# Designing a minibinder for a JAB domain protein, change by change

The target is a JAB domain-containing protein from Pseudomonadota, and the sequence used here may be just one domain of it.

Target sequence: MSEVTISDLASRYEHDLAAPERCGFVLPDGSVVEVQNICHEPADGFDIAAEDLLKYEDNAIASWHTHTGTDCNLTRDDLASFLNYPHLHHYIVGSDGVACYAVEQGRVVRAATYSSSRHAEEHPLRAD

The starting binder has 91 residues: QRTLRARVRLRAPSIASSILTNQDDDTIEPEVIPEPTDDPNVVDVEIFVDESDFVEEEAYFVDFYDADGNEVAQALLLLGDGVLEARALPR

Folding the sequences together gives this model.
């Protein structure tokens, strides 16, 4: 299930990681919904308007957002954001692929990753 | 019991201290060994930690400071399949 969503997000957004960061939701039927990023500094973060949260949050199974010109690793700002929505999975689309994070007992954990075959051969997700 | 090692390249001129935290804000003591590179604004850092302090696939953060106490870099640490990963984060 998460592998299909990861692949879909990668195919839609991996090639378009210019500013601003893009964001949205994934619905139970697998539909990917994009909403407006209302962050004051949208190249370096995202915020979702209250009306979009009311429209989608209770029905969504996940959130997603892109990183501008960087990898799909979790940042401290992302960690704080994800902890506020523990019922959702959270996807980050970056230059090296897509990662899925979950909230388990108040902690953010990496649940799944996807690397494009070209990017994975050149830039593995682990540090050596 | 087992020591884990990771290496990360940071855009910073020097590292004097570091703070590694888990998601409960508990401090974990790493051994951090900075190594200069040919670029005076870039430093390589080796990080050693006890495996017992880490939970698989949970995010840990290291904040790096210069001698004046300014935060100069940050990295994500993540243990996956018994291998410690370190990734420089944008500020």
């Amino acid at each position: 299930m998460s592998e299909v969503t990861i692949s879909d997000l990668a195919s839609r957004y991996e090639h378009d990681l210019a500013a601003p960061e893009r964001c949205g939701f994934v619905l139970p039927d697998g539909s990917v919904v994009e909403v407006q990023n209302i962050c004051h500094e949208p190249a370096d973060g995202f915020d979702i308007a209250a009306e979009d949260l009311l429209k989608y949050e209770d029905n969504a199974i996940a959130s997603w957002h892109t990183h501008t010109g960087t990898d799909c690793n979790l940042t401290r700002d992302d960690l704080a954001s994800f902890l506020n929505y523990p019922h959702l999975h959270h996807y980050i689309v970056g230059s090296d692929g897509v990662a899925c994070y979950a909230v388990e007992q108040g902690r953010v954990v990496r649940a799944a990753t996807y690397s494009s075959s070209r990017h994975a051969e050149e830039h593995p997700l682990r540090a050596d | 019991q087992r020591t884990l090692r990771a290496r990360v390249r940071l855009r910073a001129p020097s590292i004097a201290s570091s703070i590694l935290t888990n998601q409960d804000d508990d401090t974990i003591e790493p051994e951090v060994i900075p190594e200069p590179t040919d670029d005076p604004n870039v430093v390589d850092v080796e990080i050693f930690v006890d495996e017992s302090d880490f939970v698989e696939e949970e995010a840990y953060f290291v904040d790096f400071y210069d001698a004046d106490g300014n935060e100069v870099a940050q990295a994500l640490l993540l243990l996956g399949d018994g291998v410690l990963e370190a990734r420089a984060l944008p500020r």

The site on the target includes helical residues R76 and L79, a strand running from R107 to R110, and loop residues including N73, L74 and T75. Every structure and every effect on binding described here is computed, not measured.

Each trial alters the template, meaning the best design so far, and is compared with it. Changes always refer to the binder.

## Trial 1: L78W

Binder L78, on a strand, packs against target R110. What happens with a much larger tryptophan here?

Result: The variant is predicted to bind far worse and is set aside. It has no reliable docked structure, so crowding by the indole ring is only a possible explanation.

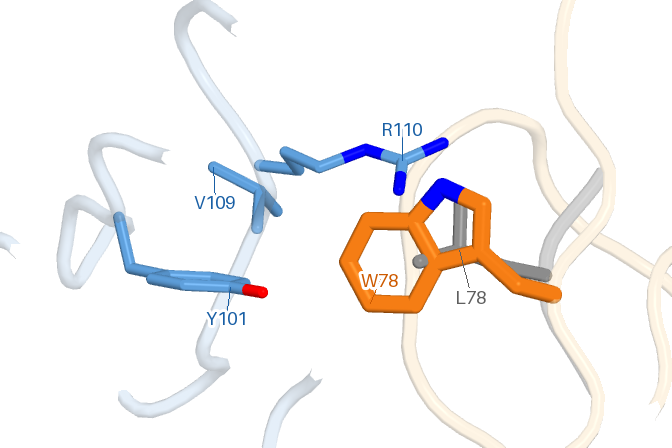
L78W near target Y101, V109 and R110, with the old side chain gray, the new one orange and target residues blue. Each close-up shows one of several predicted models, with close polar atoms joined by dashes; the text counts only contacts that most of the models share.

## Trial 2: D63F

Strand residue D63 forms a salt bridge with target R76. Can an aromatic ring take the acid's place?

Result: This is a poorer predicted binder, and D63 stays. The model cannot place it with confidence. Rings can stack on arginine, but phenylalanine gives up the charge pairing, which may matter more here.

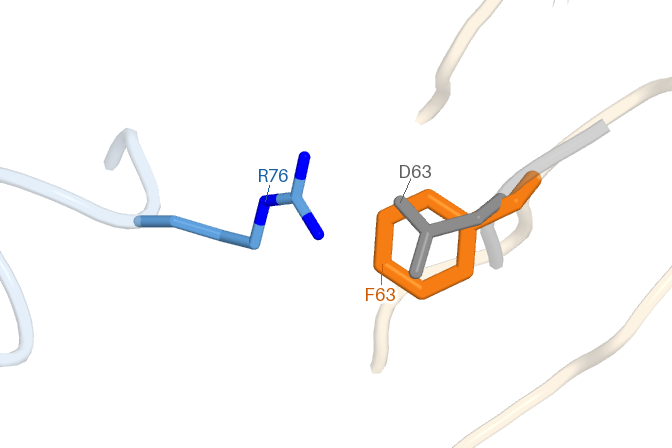
D63F beside target R76.

## Trial 3: Q74I and L78I

On one binder strand, Q74 rests against target R76 and L78 against target R110. How does isoleucine fare at both positions?

Result: The design is expected to be a far stronger binder and becomes the template. I74 hardly reaches R76, I78 still packs on R110, and binder L76 gains contact with target L74. Isoleucine branches close to the backbone and favors strands, so it may steady the binding surface. Neither change is tested alone, so neither can take the credit.

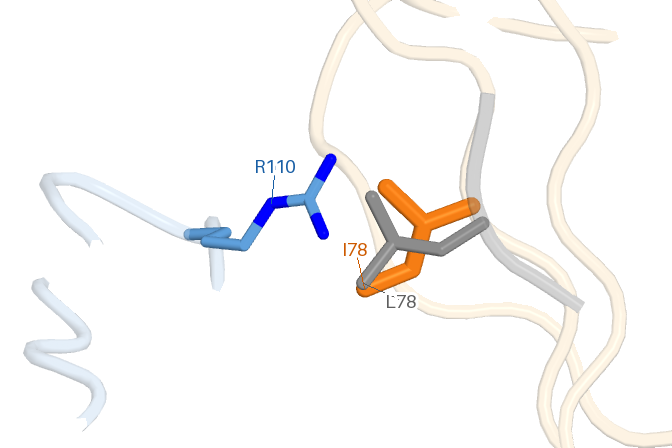
L78I beside target R110.

## Trial 4: E85P

E85, on the next strand, makes a salt bridge with target R110. What does proline do here?

Result: The variant is predicted to bind worse and is dropped. P85 only grazes target L125 and A127, and binder T21 loses its hydrogen bond to target R76. Proline removes both the charge and a backbone NH, so the cost could come from the lost bridge, a disturbed strand or both.

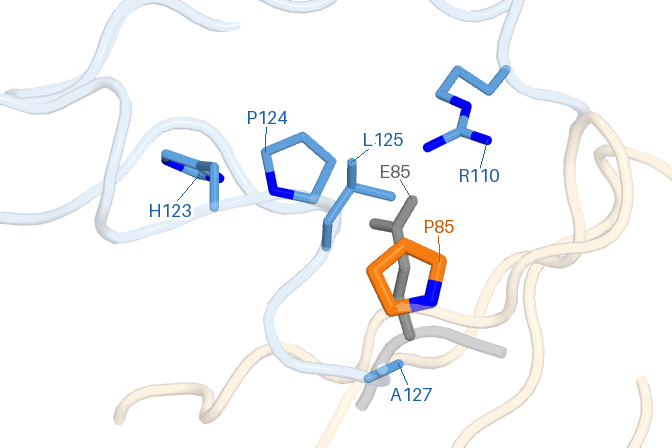
E85P with target R110, H123, P124, L125 and A127.

## Trial 5: L76F

The binder's strand residue L76 lies against target N73 and L74. Does phenylalanine suit this spot?

Result: It makes a far poorer predicted binder, so leucine remains. F76 touches the same two residues, and binder E58 adds contact with target V109. These contacts do not explain the drop, though a broad, rigid ring may fit the target's loop less well.

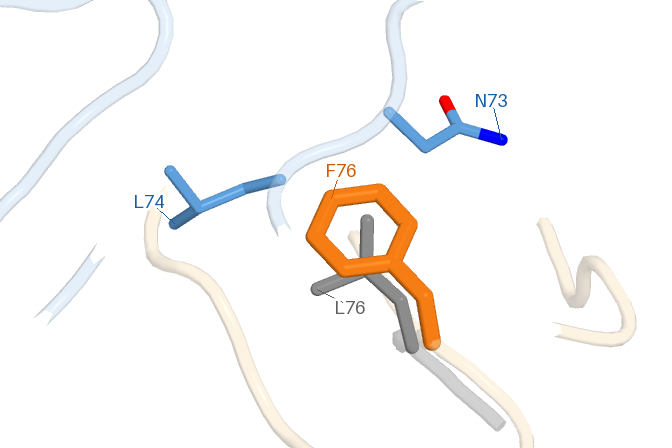
L76F against target N73 and L74.

## Trial 6: E58D

Loop residue E58 both packs against target R107 and forms a salt bridge with it. How does a shorter acid compare?

Result: The variant is expected to be a weaker binder and is not kept. D58 holds the bridge but loses the packing, suggesting that glutamate's extra methylene group is useful alongside the arginine.

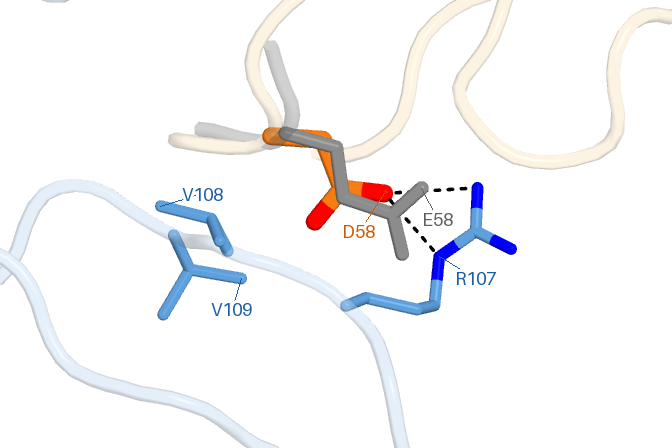
E58D with target R107, V108 and V109.

## Trial 7: D63N

Binder D63 pairs with target R76. What follows from asparagine, which is similar in shape but neutral?

Result: The design is predicted to bind far worse, and the template stands. N63 makes only marginal contact with R76. Since both uncharged replacements fare poorly, the negative charge is probably what this position supplies.

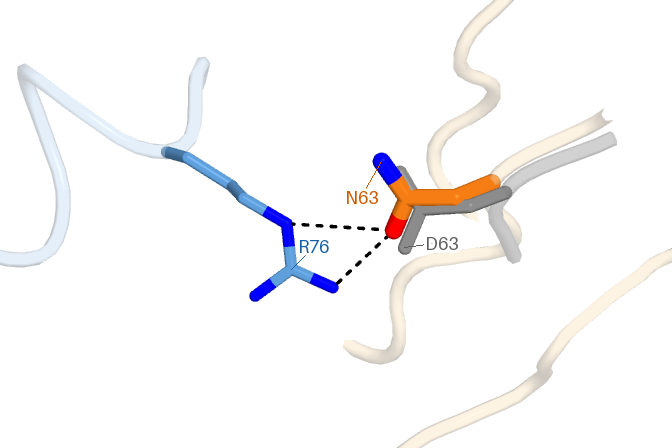
D63N beside target R76.

## Trial 8: E57D

Loop residue E57 meets target R110 through packing, a salt bridge and a hydrogen bond between the backbones. What does shortening this acid do?

Result: The variant is predicted to bind about as well, and E57 is retained. D57 keeps only the backbone hydrogen bond. Unlike at position 58, the side-chain contacts seem dispensable, perhaps because binder E85 also pairs with R110.

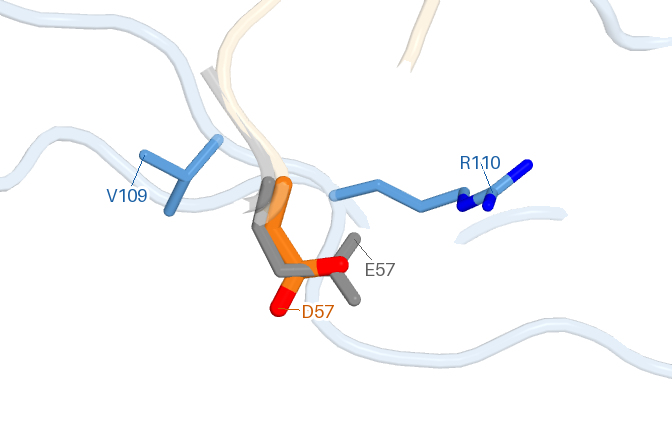
E57D with target V109 and R110.

## Trial 9: E57M and F61H

Binder E57 engages target R110, while strand residue F61 nestles among target L74, T75, R76 and L79. How do methionine and histidine perform in their places?

Result: Together they give a poorer predicted binder, and neither is adopted. M57 keeps the packing and backbone bond but has no salt bridge. H61 touches R76 and hydrogen-bonds to the backbone of L74, but loses the rest of the packing. The binder shifts, bringing its L89 against target N73. A smaller, polar ring may suit this leucine-lined patch less well, although the two changes cannot be separated.

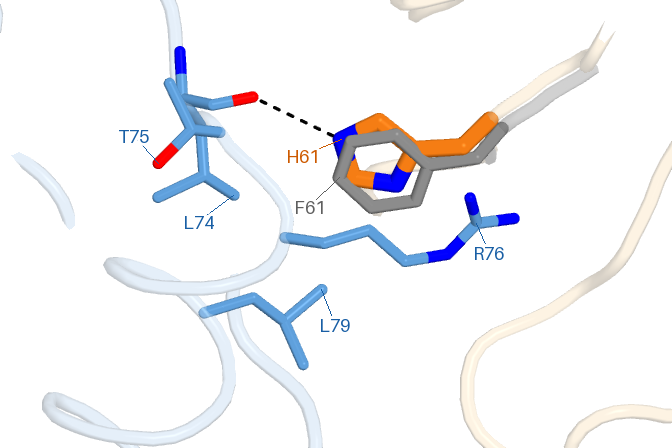
F61H among target L74, T75, R76 and L79.

## Trial 10: Q23K

From a binder loop, Q23 packs against target L79, R107 and V108 and hydrogen-bonds to the V108 backbone. Can lysine do the same job?

Result: The variant is expected to be a far weaker binder and is discarded. No dependable binding position emerges. Lysine lacks glutamine's amide and would put a positive charge near R107, either of which could be responsible.

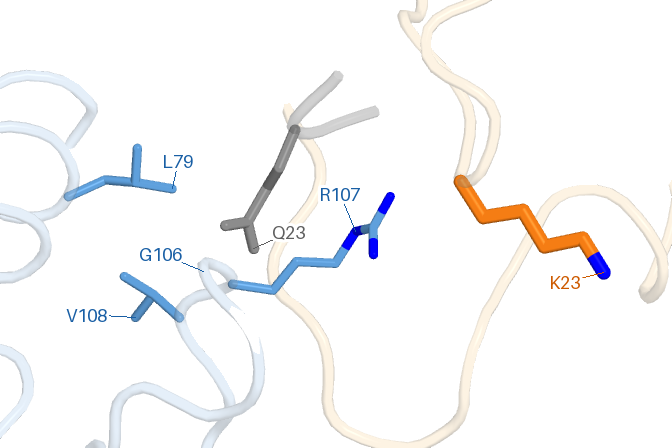
Q23K, laid onto the earlier design's pose, with target L79, G106, R107 and V108.

## Trial 11: Q23S

Binder Q23 spans target L79, R107 and V108. What about serine, which is small and neutral but can also hydrogen-bond?

Result: This design is predicted to bind far worse, so Q23 stays. S23 keeps the V108 backbone bond and the R107 contact but no longer packs on L79 or V108, while binder E58 picks up target V109. The hydrogen bond is apparently not enough, and the position seems to need glutamine's reach as well.

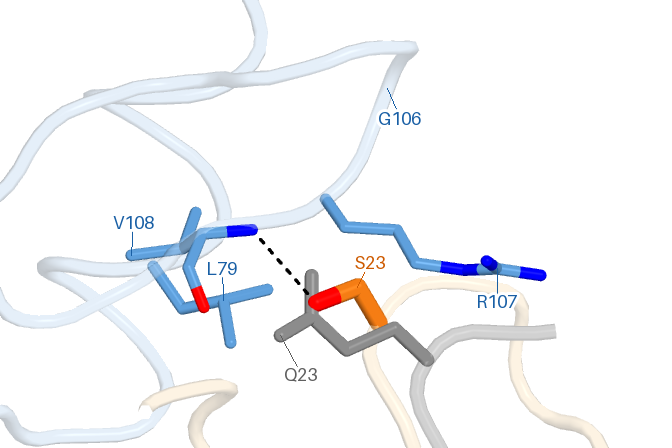
Q23S with target L79, G106, R107 and V108.

## Trial 12: G80D

Binder G80, on the same strand as I78, only brushes target R110. What comes of putting an aspartate there?

Result: The variant is a better predicted binder and takes over as the template. D80 forms a salt bridge with R110, while binder E57 gives up its own bridge and packs against target V109. The arginine in effect swaps partners, and the new acid may be better placed to hold it.

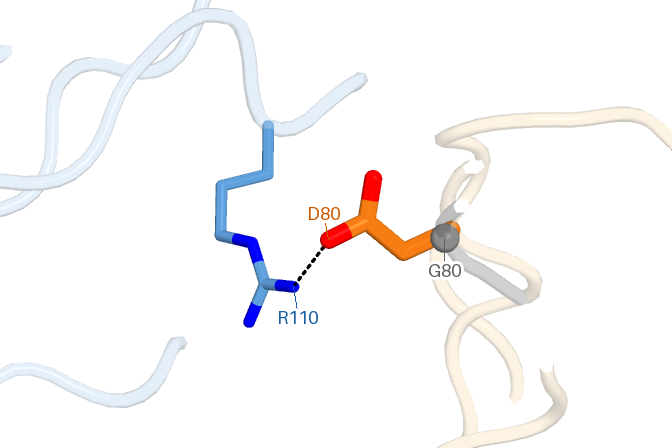
G80D beside target R110.

## Trial 13: R87N

In the template, the binder's strand residue R87 packs against target N73. How does a shorter, uncharged asparagine fare?

Result: The design is predicted to bind better, and N87 is carried forward. It still touches N73, and the binder shifts on the target. The contacts offer no clear reason, but shedding a long, positive side chain may help the binder settle on an arginine-rich site.

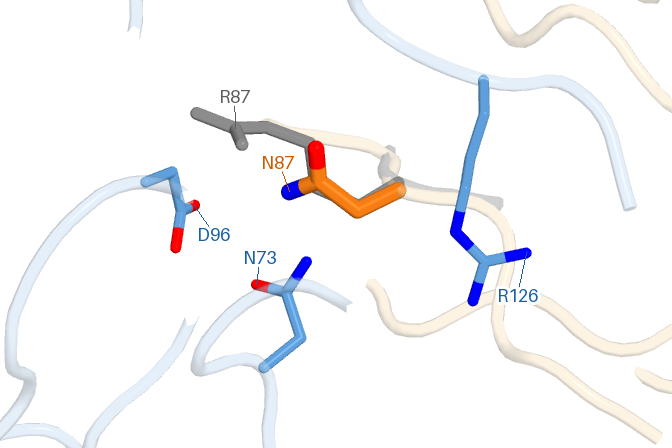
R87N with target N73, D96 and R126.

## Trial 14: T21S

Strand residue T21 hydrogen-bonds to target R76. Serine has the hydroxyl without the methyl group; does that make a difference?

Result: Predicted binding is essentially unchanged, and the template keeps T21. S21 scarcely touches R76, and binder F61 loses contact with target L74. The hydrogen bond seems to add little, perhaps because binder D63 already holds R76.

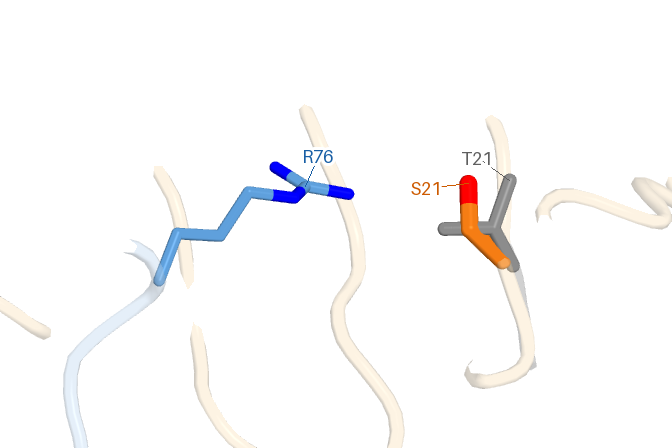
T21S beside target R76.

## Trial 15: P30V

P30 sits in a binder loop with no steady target contact. What is the effect of a more flexible valine backbone?

Result: The variant is expected to bind about equally well and is not adopted. V30 makes no steady contact either. Binder F61 again lets go of target L74, suggesting that this one contact is not essential.

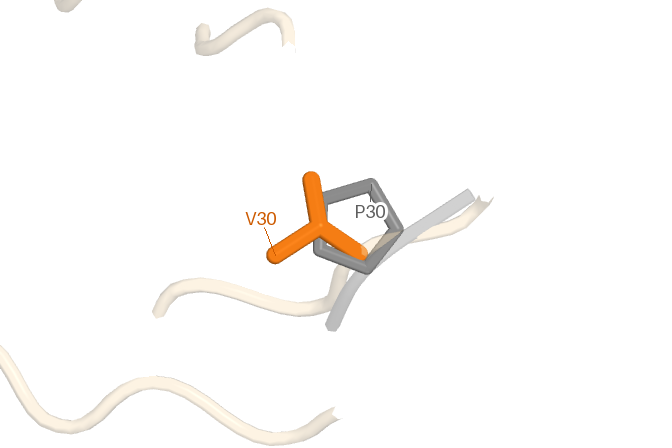
P30V, with no target residue close enough to draw.

## Trial 16: N87T

Binder N87 lies against target N73. How does threonine, another small polar residue, compare?

Result: It gives a poorer predicted binder, and N87 remains. T87 still packs on N73, so the contacts leave the loss unexplained. Removing arginine's length and charge cannot be the whole story at this position, and the amide's shape may matter too.

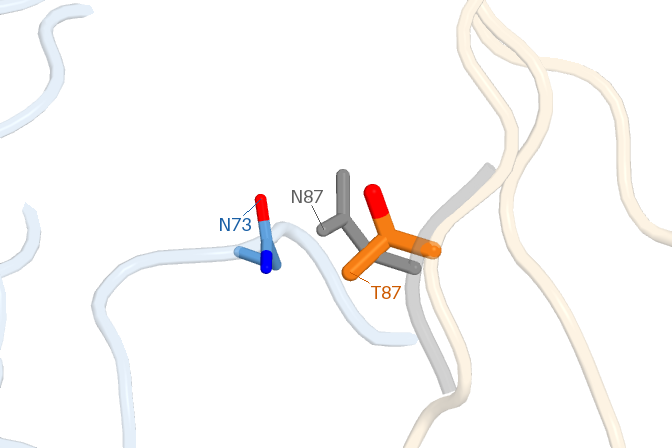
N87T beside target N73.

## Trial 17: E57G

Binder E57 now packs on target V109 and keeps its backbone bond to target R110. What happens with no side chain at all?

Result: The design is a comparable predicted binder, and the template is unchanged. G57 preserves the backbone bond but loses V109, the binder shifts, and its F61 parts from target L74. As with aspartate, the backbone appears to do the useful work.

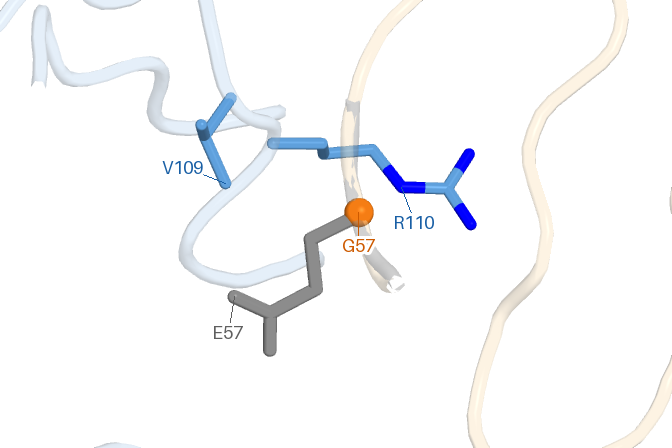
E57G with target V109 and R110.

## Trial 18: A16S

Strand residue A16 has no steady contact with the target. Does adding a hydroxyl matter?

Result: The variant is predicted to bind much as the template does, and A16 stays. Serine also makes no lasting contact, which fits a small change outside the interface.

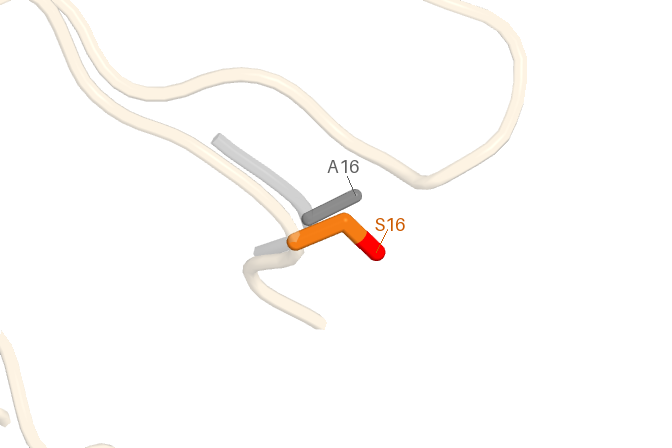
A16S, with no target residue near enough to show.

## The final design

The best design comes from trial 13 and carries Q74I, L78I, G80D and R87N. It is predicted to bind far better than the start, with a confidently modelled interface.

Final sequence: QRTLRARVRLRAPSIASSILTNQDDDTIEPEVIPEPTDDPNVVDVEIFVDESDFVEEEAYFVDFYDADGNEVAIALLILDDGVLEANALPR

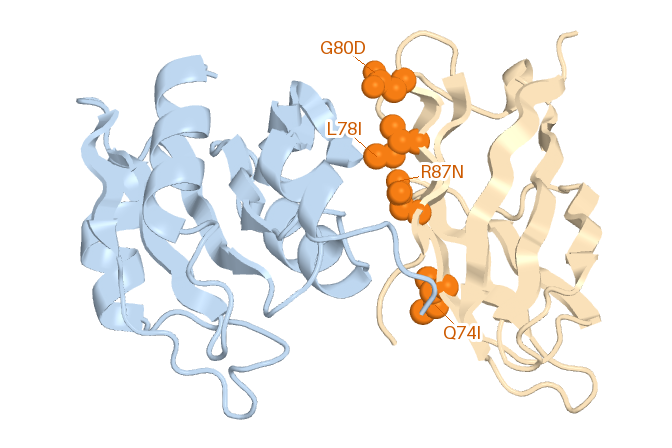
The final complex, with the target pale blue, the binder pale orange and side chains that differ from the start as orange spheres.

## What this target wants

The predictions favor acids facing the target's three arginines. Binder D63 pairs with R76, D24 and E58 with R107, and D80 and E85 with R110. Charge appears to matter at position 63, and length at 58. D24 is never varied.

Along the target's strand, binder residues 57 and 59 make backbone hydrogen bonds to R110 and V108, and position 57 tolerates a shorter side chain or none. Position 23 favors glutamine, which both packs against the target and bonds to its backbone.

For the remaining packing, the predictions favor binder F61 over target L74 to L79, leucine at binder position 76, the isoleucine pair at 74 and 78, and asparagine at 87. The evidence for F61 and the isoleucines comes from paired changes.

The predictions argue against large aromatic rings at binder positions 76 and 78, a neutral residue at 63, lysine or serine at 23, aspartate at 58, proline at 85 and threonine at 87.